Notes on Binder Design: An Antibody Fv against an Rrf2 Family Regulator

The target is an Rrf2 family transcriptional regulator from Bacillota; the chain shown may be one domain of it.

Target sequence: MRFSTRATYGLRLCFLIAIAPDKVSLQTLSKQTGHSEKYLEQLIGMLRRGGIVTSKRGAGGGYSLSRPASEITLRDMLVALEDNIDITDCASGSCSDNYCPNKKIFSYLHREIDKLLTSFTLEDMVNEYKCY

Starting antibody, heavy chain (HC) then light chain (LC): VH: DVQLQESGPSLVKPSQTLSLTCSVTGDSITGRDWSWIRKFPGNRLEYMGYVWLGDNTYYNPSLKSRISITRDTSKNQYYLDLNSVTTEDTATYYCANLGSGYWGQGTLVTVSA VL: DIVLTQSPATLSVTPGNSVSLSCRASQSVELRLHWYQQKSHESPRLLIKAAFRRESGIPSRFSGSGSGTDFTLSINSVETEDFGMYFCQQSYTKPPTFGGGTKLEIK

Predicted structure:
């Protein structure tokens, strides 16, 4: 299983927004990451649609988390950034073969991975990166 | 090191407002959710609420009409106000960030006439 | 609110022996169950996050297991500094809730 570059950069973007002292501008995020504002706007668009970040227009505006980092799971962020996080089509119910000898194992694995992804939060990521 | 320290009165009379301060050092309070938790005699812990970015709050429904949690980012402090206290509010009060496991040492507040 | 029930209420053990502490949730909390130690006149100390993730600086004799509604904190070869109170706490739903605790005491 491998997450896309989009997911990797999007997770870092969530981290930078989480540690900001207030709302953060697209321009500031571009300087911090070295990515273009246009590319970051695409990632932020995914995160907004996924309910991870919110925006405020006007002077003093910018981007912030929609809720505390402690309430945003790794699953929430990955679902917003990836097209599909299922292991196989059989685990998601896409398998056309109703008799699939691996279906039970893959369904179990899918559920266990899902539990793990919901057990990690954005605040966990903030804590792992700070040298405390 | 992130450190949290509670301060405030140790004795409050019934019907008054219990007011506590949490002073945070070693990190800015602006981005995290900062909580108050209390431990009653007999070791029962109760989550009270948090304050977060933009002064947004969450309060335990059991306390909703009596509780206010605020912050002052320039002092790196956040505060608890609990109105209309009774002797049942006697407890050790902790400030904390639960997600990171940071807790203050706690302060005992006794409510008595 | 999710109720966390810890058992036993008191556990007496001779140092060197191993023990297990139970926490049961009134509904599934998946893996979002955490374990704390609290000694007299000290703040709670986070031991285990998310059922099994041992925090930095916590000795390897502490381990956690379980998911859903049934969770266990295990202490292999209990040492004298391990005596005190142990609480579980869930972060699956708000408000976060705590178990009633297990007192670990010398036999």

Every structure and every binding outcome below is computed, not measured, and any of them could be wrong.

1. The first design carries one swap, HC Asp27Lys, in CDR-H1 (residues are numbered sequentially along each chain). The old Asp27 forms a salt bridge with the target's Lys130. HC Asp27Lys likely makes the binder, relative to the incumbent, neither tighter nor looser, so the starting antibody stays the incumbent. In the model, Lys27 finds no lasting partner on the target. A lysine cannot pair with another lysine, yet losing the salt bridge seems to cost little, perhaps because HC Arg32 no longer sits close to Lys130, which is also positive.

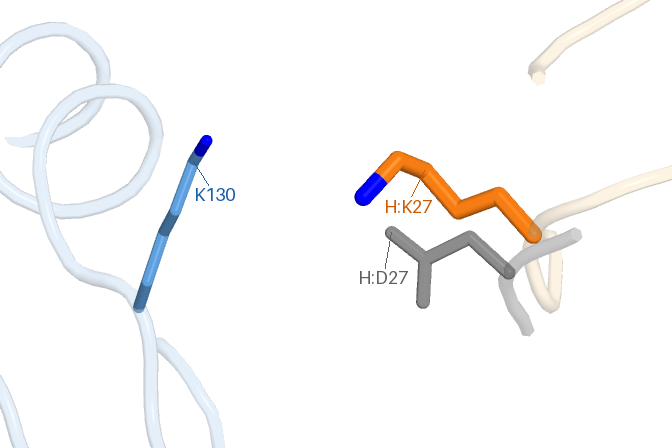
HC Asp27Lys beside the target's Lys130, with the old side chain in gray, the new one in orange and the target residue in blue. Throughout, dashed lines are the polar contacts of just the one model drawn; a bond that most other predictions lack is treated as absent in the text.

2. Three swaps come together: HC Gly31Ile in CDR-H1, LC Leu31Trp in CDR-L1 and LC Pro96Tyr in CDR-L3. Gly31 and Pro96 have no lasting contact with the target, while LC Leu31 rests on Lys115, Leu116 and Ser119. Change: all three swaps. Predicted effect on the binder's hold on the target: tighter. This design becomes the incumbent. Ile31 now lies against the target's Ile19, Trp31 against Asp114 and Lys115, and Tyr96 hydrogen-bonds to Glu71. Added nonpolar and aromatic surface plausibly helps, but nothing here separates the three swaps. Two hydrogen bonds are lost along the way, from HC Thr30 to the backbone of Pro21 and from LC Glu30 to Thr118.

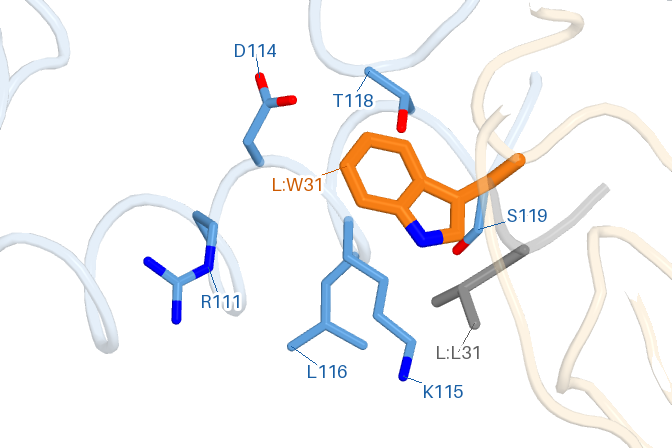
LC Leu31Trp among the target's Arg111, Asp114, Lys115, Leu116, Thr118 and Ser119.

3. Next comes HC Gly54Asn in CDR-H2, at a glycine that makes no lasting contact. As a result of HC Gly54Asn, predicted affinity holds, and the incumbent is unchanged. The new Asn54 does gain a hydrogen bond to the target's Asp22. One polar contact may simply repay the cost of taking both groups out of water.

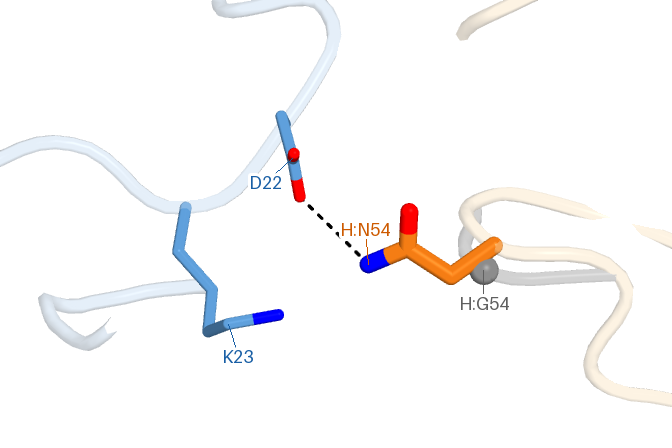
HC Gly54Asn near the target's Asp22 and Lys23.

4. Two light-chain swaps are paired: Arg32Gln in CDR-L1 and Lys94Gly in CDR-L3. Arg32 only grazes Glu71, Thr73 and Asp76, while Lys94 holds a salt bridge with Glu71. The doubly swapped variant is predicted to show weaker binding than the incumbent, which therefore stays. Gln32 picks up a hydrogen bond to the backbone of Thr118, but Gly94 has no side chain with which to reach the target. The likely reason is charge: two positive residues disappear from beside an acidic patch. How the loss divides between them is not resolved.

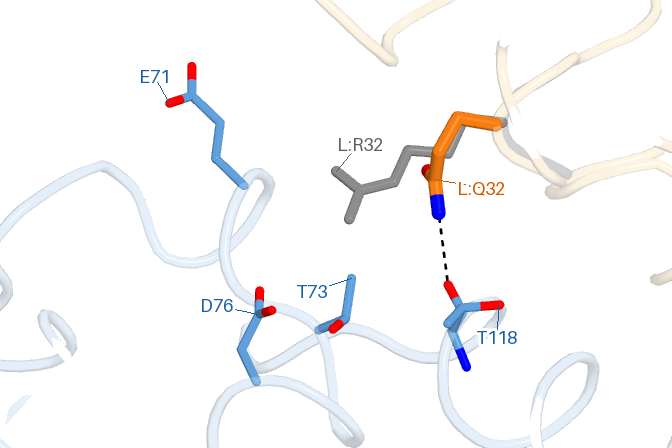
LC Arg32Gln with the target's Glu71, Thr73, Asp76 and Thr118.

5. This design tests HC Trp52Tyr in CDR-H2, alone. Trp52 covers a run of four target residues, Leu65, Ser66, Arg67 and Pro68. The Trp52Tyr variant is built from the incumbent. Toward the target, it is predicted to be the weaker binder, and it is set aside. Tyr52 still lies against Arg67 and Pro68 but no longer covers Leu65 or Ser66. Tyrosine is aromatic too, so the smaller ring's reduced coverage is the likely reason.

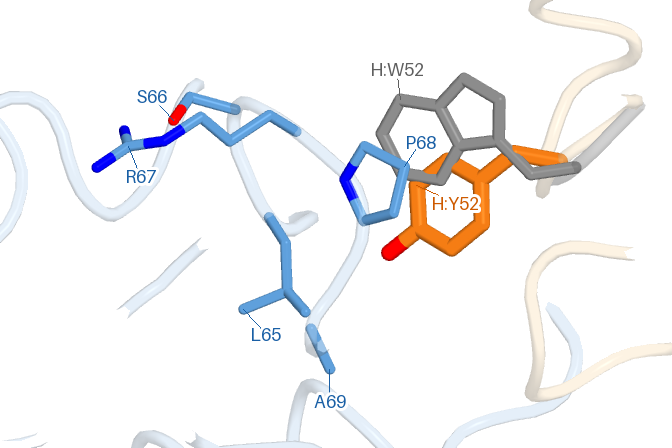
HC Trp52Tyr over the target's Leu65, Ser66, Arg67, Pro68 and Ala69.

6. HC Leu53Gln in CDR-H2 is combined with LC Phe52Leu in CDR-L2. HC Leu53 lightly brushes Ala20, Pro21 and Asp22; LC Phe52 rests on Lys115, Leu116 and Ser119. Looking at the pair, the predicted binding verdict is neutral, and neither swap is carried forward. Gln53 hydrogen-bonds to the backbone of Ala18 and Ala20, while Leu52 keeps only Lys115. A polar gain may be offsetting a loss of nonpolar contact, though the pair cannot prove it.

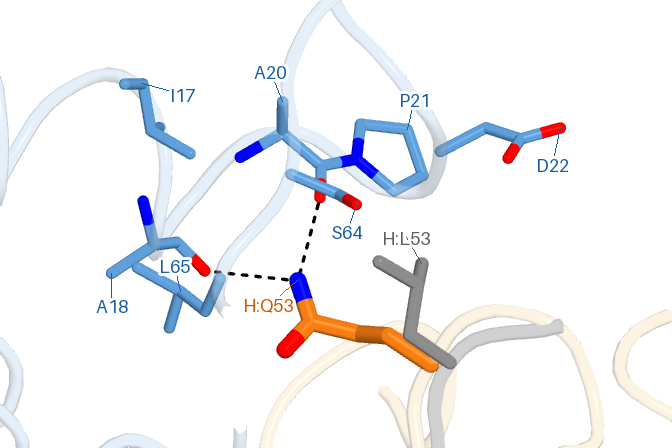
HC Leu53Gln near the target's Ile17, Ala18, Ala20, Pro21, Asp22, Ser64 and Leu65.

7. Two heavy-chain swaps follow: Asp27Asn in CDR-H1 and Leu53Gly in CDR-H2. Asp27 still has its salt bridge with Lys130, and Leu53 still only brushes Ala20, Pro21 and Asp22. Together, the two swaps likely make the binder, relative to the incumbent, a tighter binder, so both are carried forward. Yet neither Asn27 nor Gly53 has a lasting contact of its own. Elsewhere, a hydrogen bond from HC Ser100 to Asn127 gives way to one from the backbone of HC Gly99 to the same residue, and LC Arg53 no longer lies against Ser119. These contacts do not explain the gain.

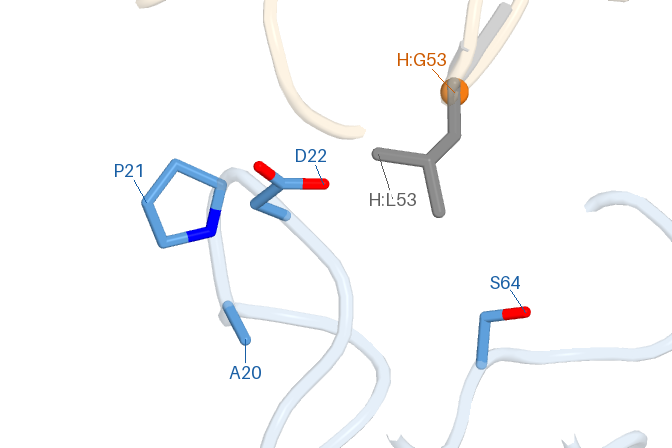
HC Leu53Gly facing the target's Ala20, Pro21, Asp22 and Ser64.

8. HC Gly54Asp in CDR-H2 joins LC Trp31Tyr in CDR-L1. Gly54 touches nothing lasting, and Trp31 rests on Lys115. Change: both swaps. Predicted effect on the binder's hold on the target: neither tighter nor looser. The incumbent stays. Asp54 forms a salt bridge with the target's Lys23, and Tyr31 remains against Lys115. An aromatic ring is kept at LC 31, which may be why little is lost there; the new salt bridge brings no visible net benefit.

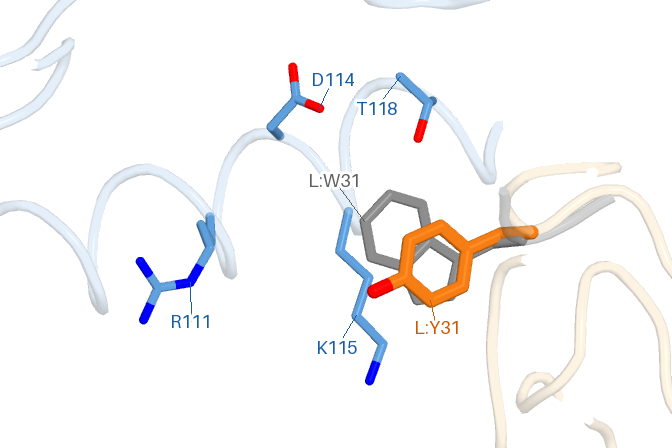
LC Trp31Tyr beside the target's Arg111, Asp114, Lys115 and Thr118.

9. A single swap returns to CDR-H1: HC Asn27Lys, replacing a residue without a lasting contact. As a result of HC Asn27Lys, predicted affinity increases, and the swap is carried forward. Lys27 now hydrogen-bonds to the backbone of the target's Tyr132. HC Arg32 also lies against Glu123, and HC Ser100 hydrogen-bonds to both Glu123 and Asn127, while the Gly99 backbone bond is lost. Lysine's long, polar side chain plausibly suits this site. In the first design the same residue found no partner, so its value seems to depend on its surroundings.

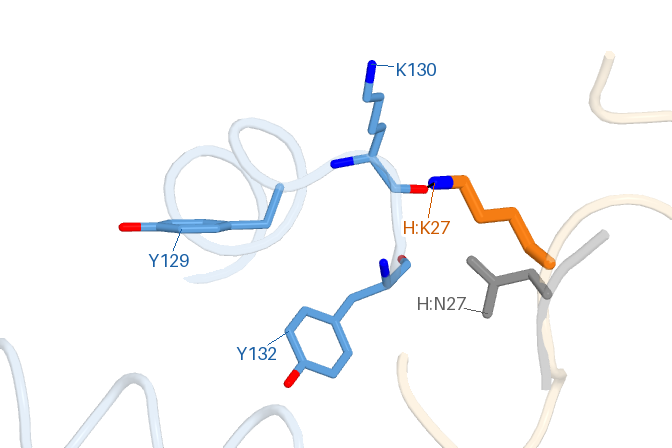
HC Asn27Lys near the target's Tyr129, Lys130 and Tyr132.

10. HC Ile31Thr in CDR-H1 is paired with LC Phe52Leu in CDR-L2. Ile31 lies against Ile19, and Phe52 spans Lys115, Leu116 and Ser119. The paired variant is predicted to show far weaker binding than the incumbent, which stays. Thr31 still meets Ile19, but Leu52 has no lasting contact, although LC Trp31 gains Ser119. Both swaps trim nonpolar surface, a plausible cause that leaves their shares unknown.

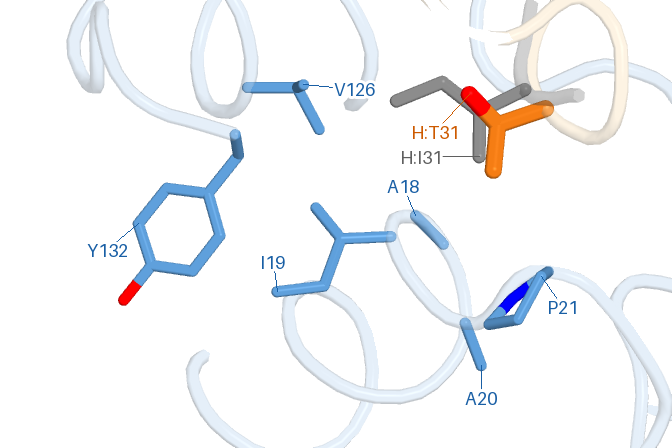
HC Ile31Thr near the target's Ala18, Ile19, Ala20, Pro21, Val126 and Tyr132.

11. LC Arg32Tyr in CDR-L1 comes with LC Phe52Leu. Arg32 grazes Ser70, Glu71, Thr73, Thr118 and Thr121, and Phe52 has the same three partners as before. The variant is built from the incumbent. Toward the target, it is predicted to be the weaker binder, and neither swap is kept. Tyr32 settles against Thr73 and Thr118, Leu52 keeps only Lys115, and LC Lys94 no longer lies against Glu71. Lost positive charge near Glu71 and a smaller residue at 52 may both contribute.

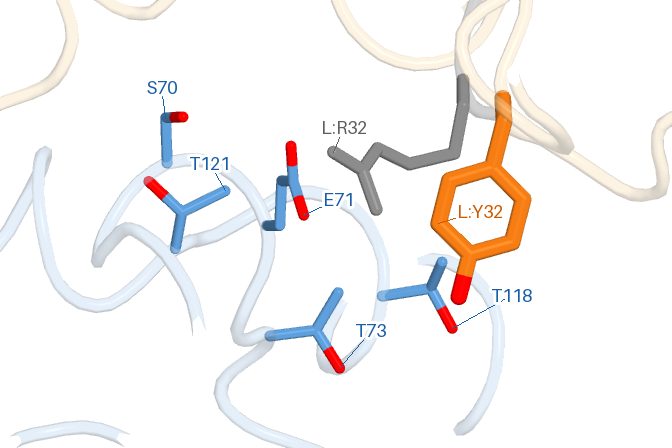
LC Arg32Tyr with the target's Ser70, Glu71, Thr73, Thr118 and Thr121.

12. Three swaps arrive together: HC Thr30Phe and HC Arg32Lys in CDR-H1, and LC Arg53Leu in CDR-L2. Thr30 touches Pro21. HC Arg32 lies against Glu123, forms a salt bridge with it, and hydrogen-bonds to Asn127 and the backbone of Tyr132. LC Arg53 forms a salt bridge with Asp124, hydrogen-bonds to the backbone of Ser119 and lies against Ser119 and Phe120. Looking at the trio, the predicted binding verdict is strongly unfavorable, and the incumbent stays. Phe30 adds Asp22 to its contacts. Lys32 keeps Asn127 and its touch on Glu123 but loses the salt bridge and the Tyr132 bond, and Leu53 keeps only Phe120. The lost salt bridges are the likely reason, with no way to apportion the blame.

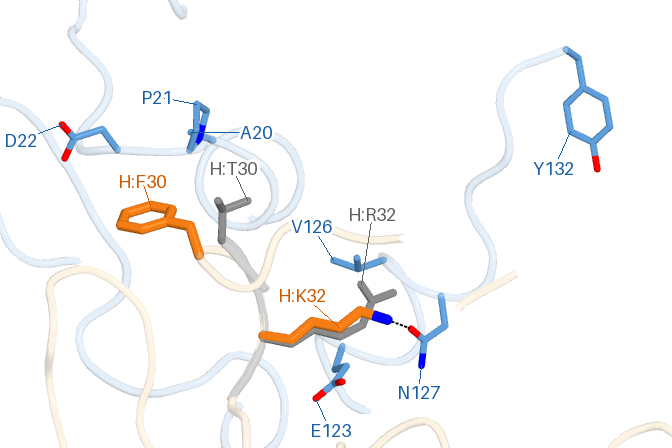
HC Thr30Phe and HC Arg32Lys around the target's Ala20, Pro21, Asp22, Glu123, Val126, Asn127 and Tyr132.

13. HC Asp33Arg in CDR-H1 is combined with LC Phe52Leu. Asp33 lies against Pro68 and hydrogen-bonds to Ser70, despite sitting near the negative Glu123. The two swaps likely make the binder, relative to the incumbent, a much looser binder, and neither is kept. The model does not place this variant reliably, so its new contacts cannot be read. Charge alone would favor arginine near Glu123; its greater size may be the problem.

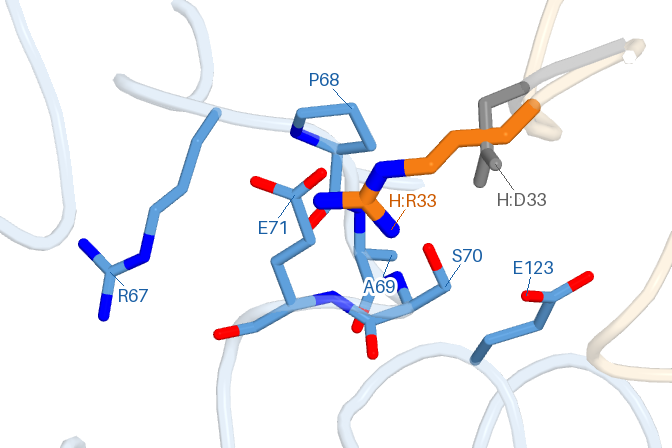
HC Asp33Arg, laid onto the earlier design's pose, near the target's Arg67, Pro68, Ala69, Ser70, Glu71 and Glu123.

14. The same position is tested alone with HC Asp33Pro, against the same Asp33 contacts. Change: HC Asp33Pro. Predicted effect on the binder's hold on the target: much looser. The incumbent stays. Pro33 still touches Pro68 but loses the hydrogen bond to Ser70, which a proline side chain cannot make; that loss is a likely reason. HC Tyr50 also loses its packing against Glu71, and HC Ser100 its hydrogen bond to Glu123.

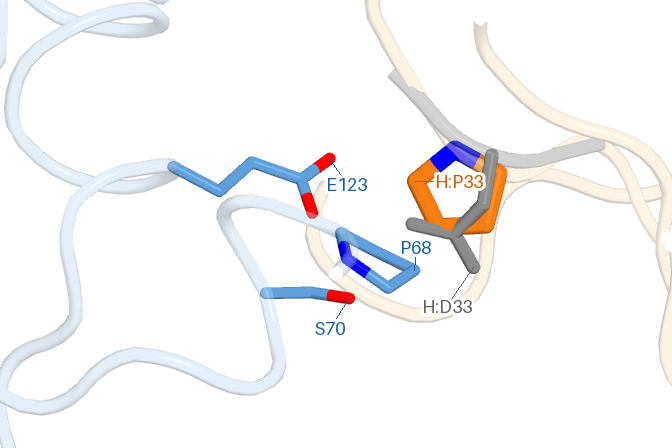
HC Asp33Pro near the target's Pro68, Ser70 and Glu123.

The overall best is the ninth design, predicted to bind far better than the starting antibody. It differs by HC Asp27Lys, Gly31Ile and Leu53Gly, and LC Leu31Trp and Pro96Tyr.

Final sequence, heavy chain then light chain: VH: DVQLQESGPSLVKPSQTLSLTCSVTGKSITIRDWSWIRKFPGNRLEYMGYVWGGDNTYYNPSLKSRISITRDTSKNQYYLDLNSVTTEDTATYYCANLGSGYWGQGTLVTVSA VL: DIVLTQSPATLSVTPGNSVSLSCRASQSVEWRLHWYQQKSHESPRLLIKAAFRRESGIPSRFSGSGSGTDFTLSINSVETEDFGMYFCQQSYTKPYTFGGGTKLEIK

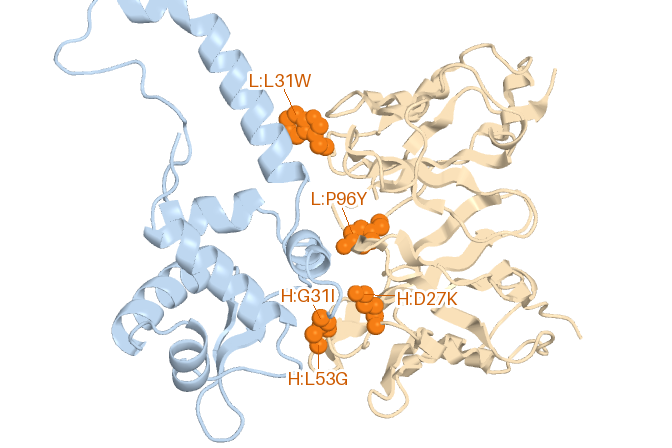
The whole final complex, with the target in pale blue, the binder in pale orange and the side chains that differ from the start as orange spheres.

What this target wants from a binder

The clearest lessons come from swaps tested alone. The predictions favor a broad tryptophan at HC 52, over the loop from Ser66 to Pro68 and neighboring Leu65; even tyrosine appears too small. They favor aspartate at HC 33, beside Pro68 and Ser70; proline fares badly alone, and arginine does so alongside another swap. At HC 27, lysine beats asparagine in the later background, but merely equals aspartate in the original one.

Other lessons keep their doubt, because swaps came together. The target's acidic residues appear to want positive partners: HC Arg32 for Glu123, LC Arg53 for Asp124, and LC Lys94 for Glu71, with LC Arg32 nearby. Around Lys115, an aromatic residue suits LC 31, and phenylalanine looks the safer choice at LC 52, since leucine there never accompanies a gain. Isoleucine at HC 31 seems to suit Ile19. HC 53 tolerates glycine or glutamine, so bulk there seems unnecessary.

What to avoid, on these predictions, is trimming the large residues that cover the surface, or removing positive charge near Glu71, Glu123 and Asp124. Nor does a new polar contact guarantee a gain: at HC 54, both asparagine and aspartate find partners, yet neither design improves.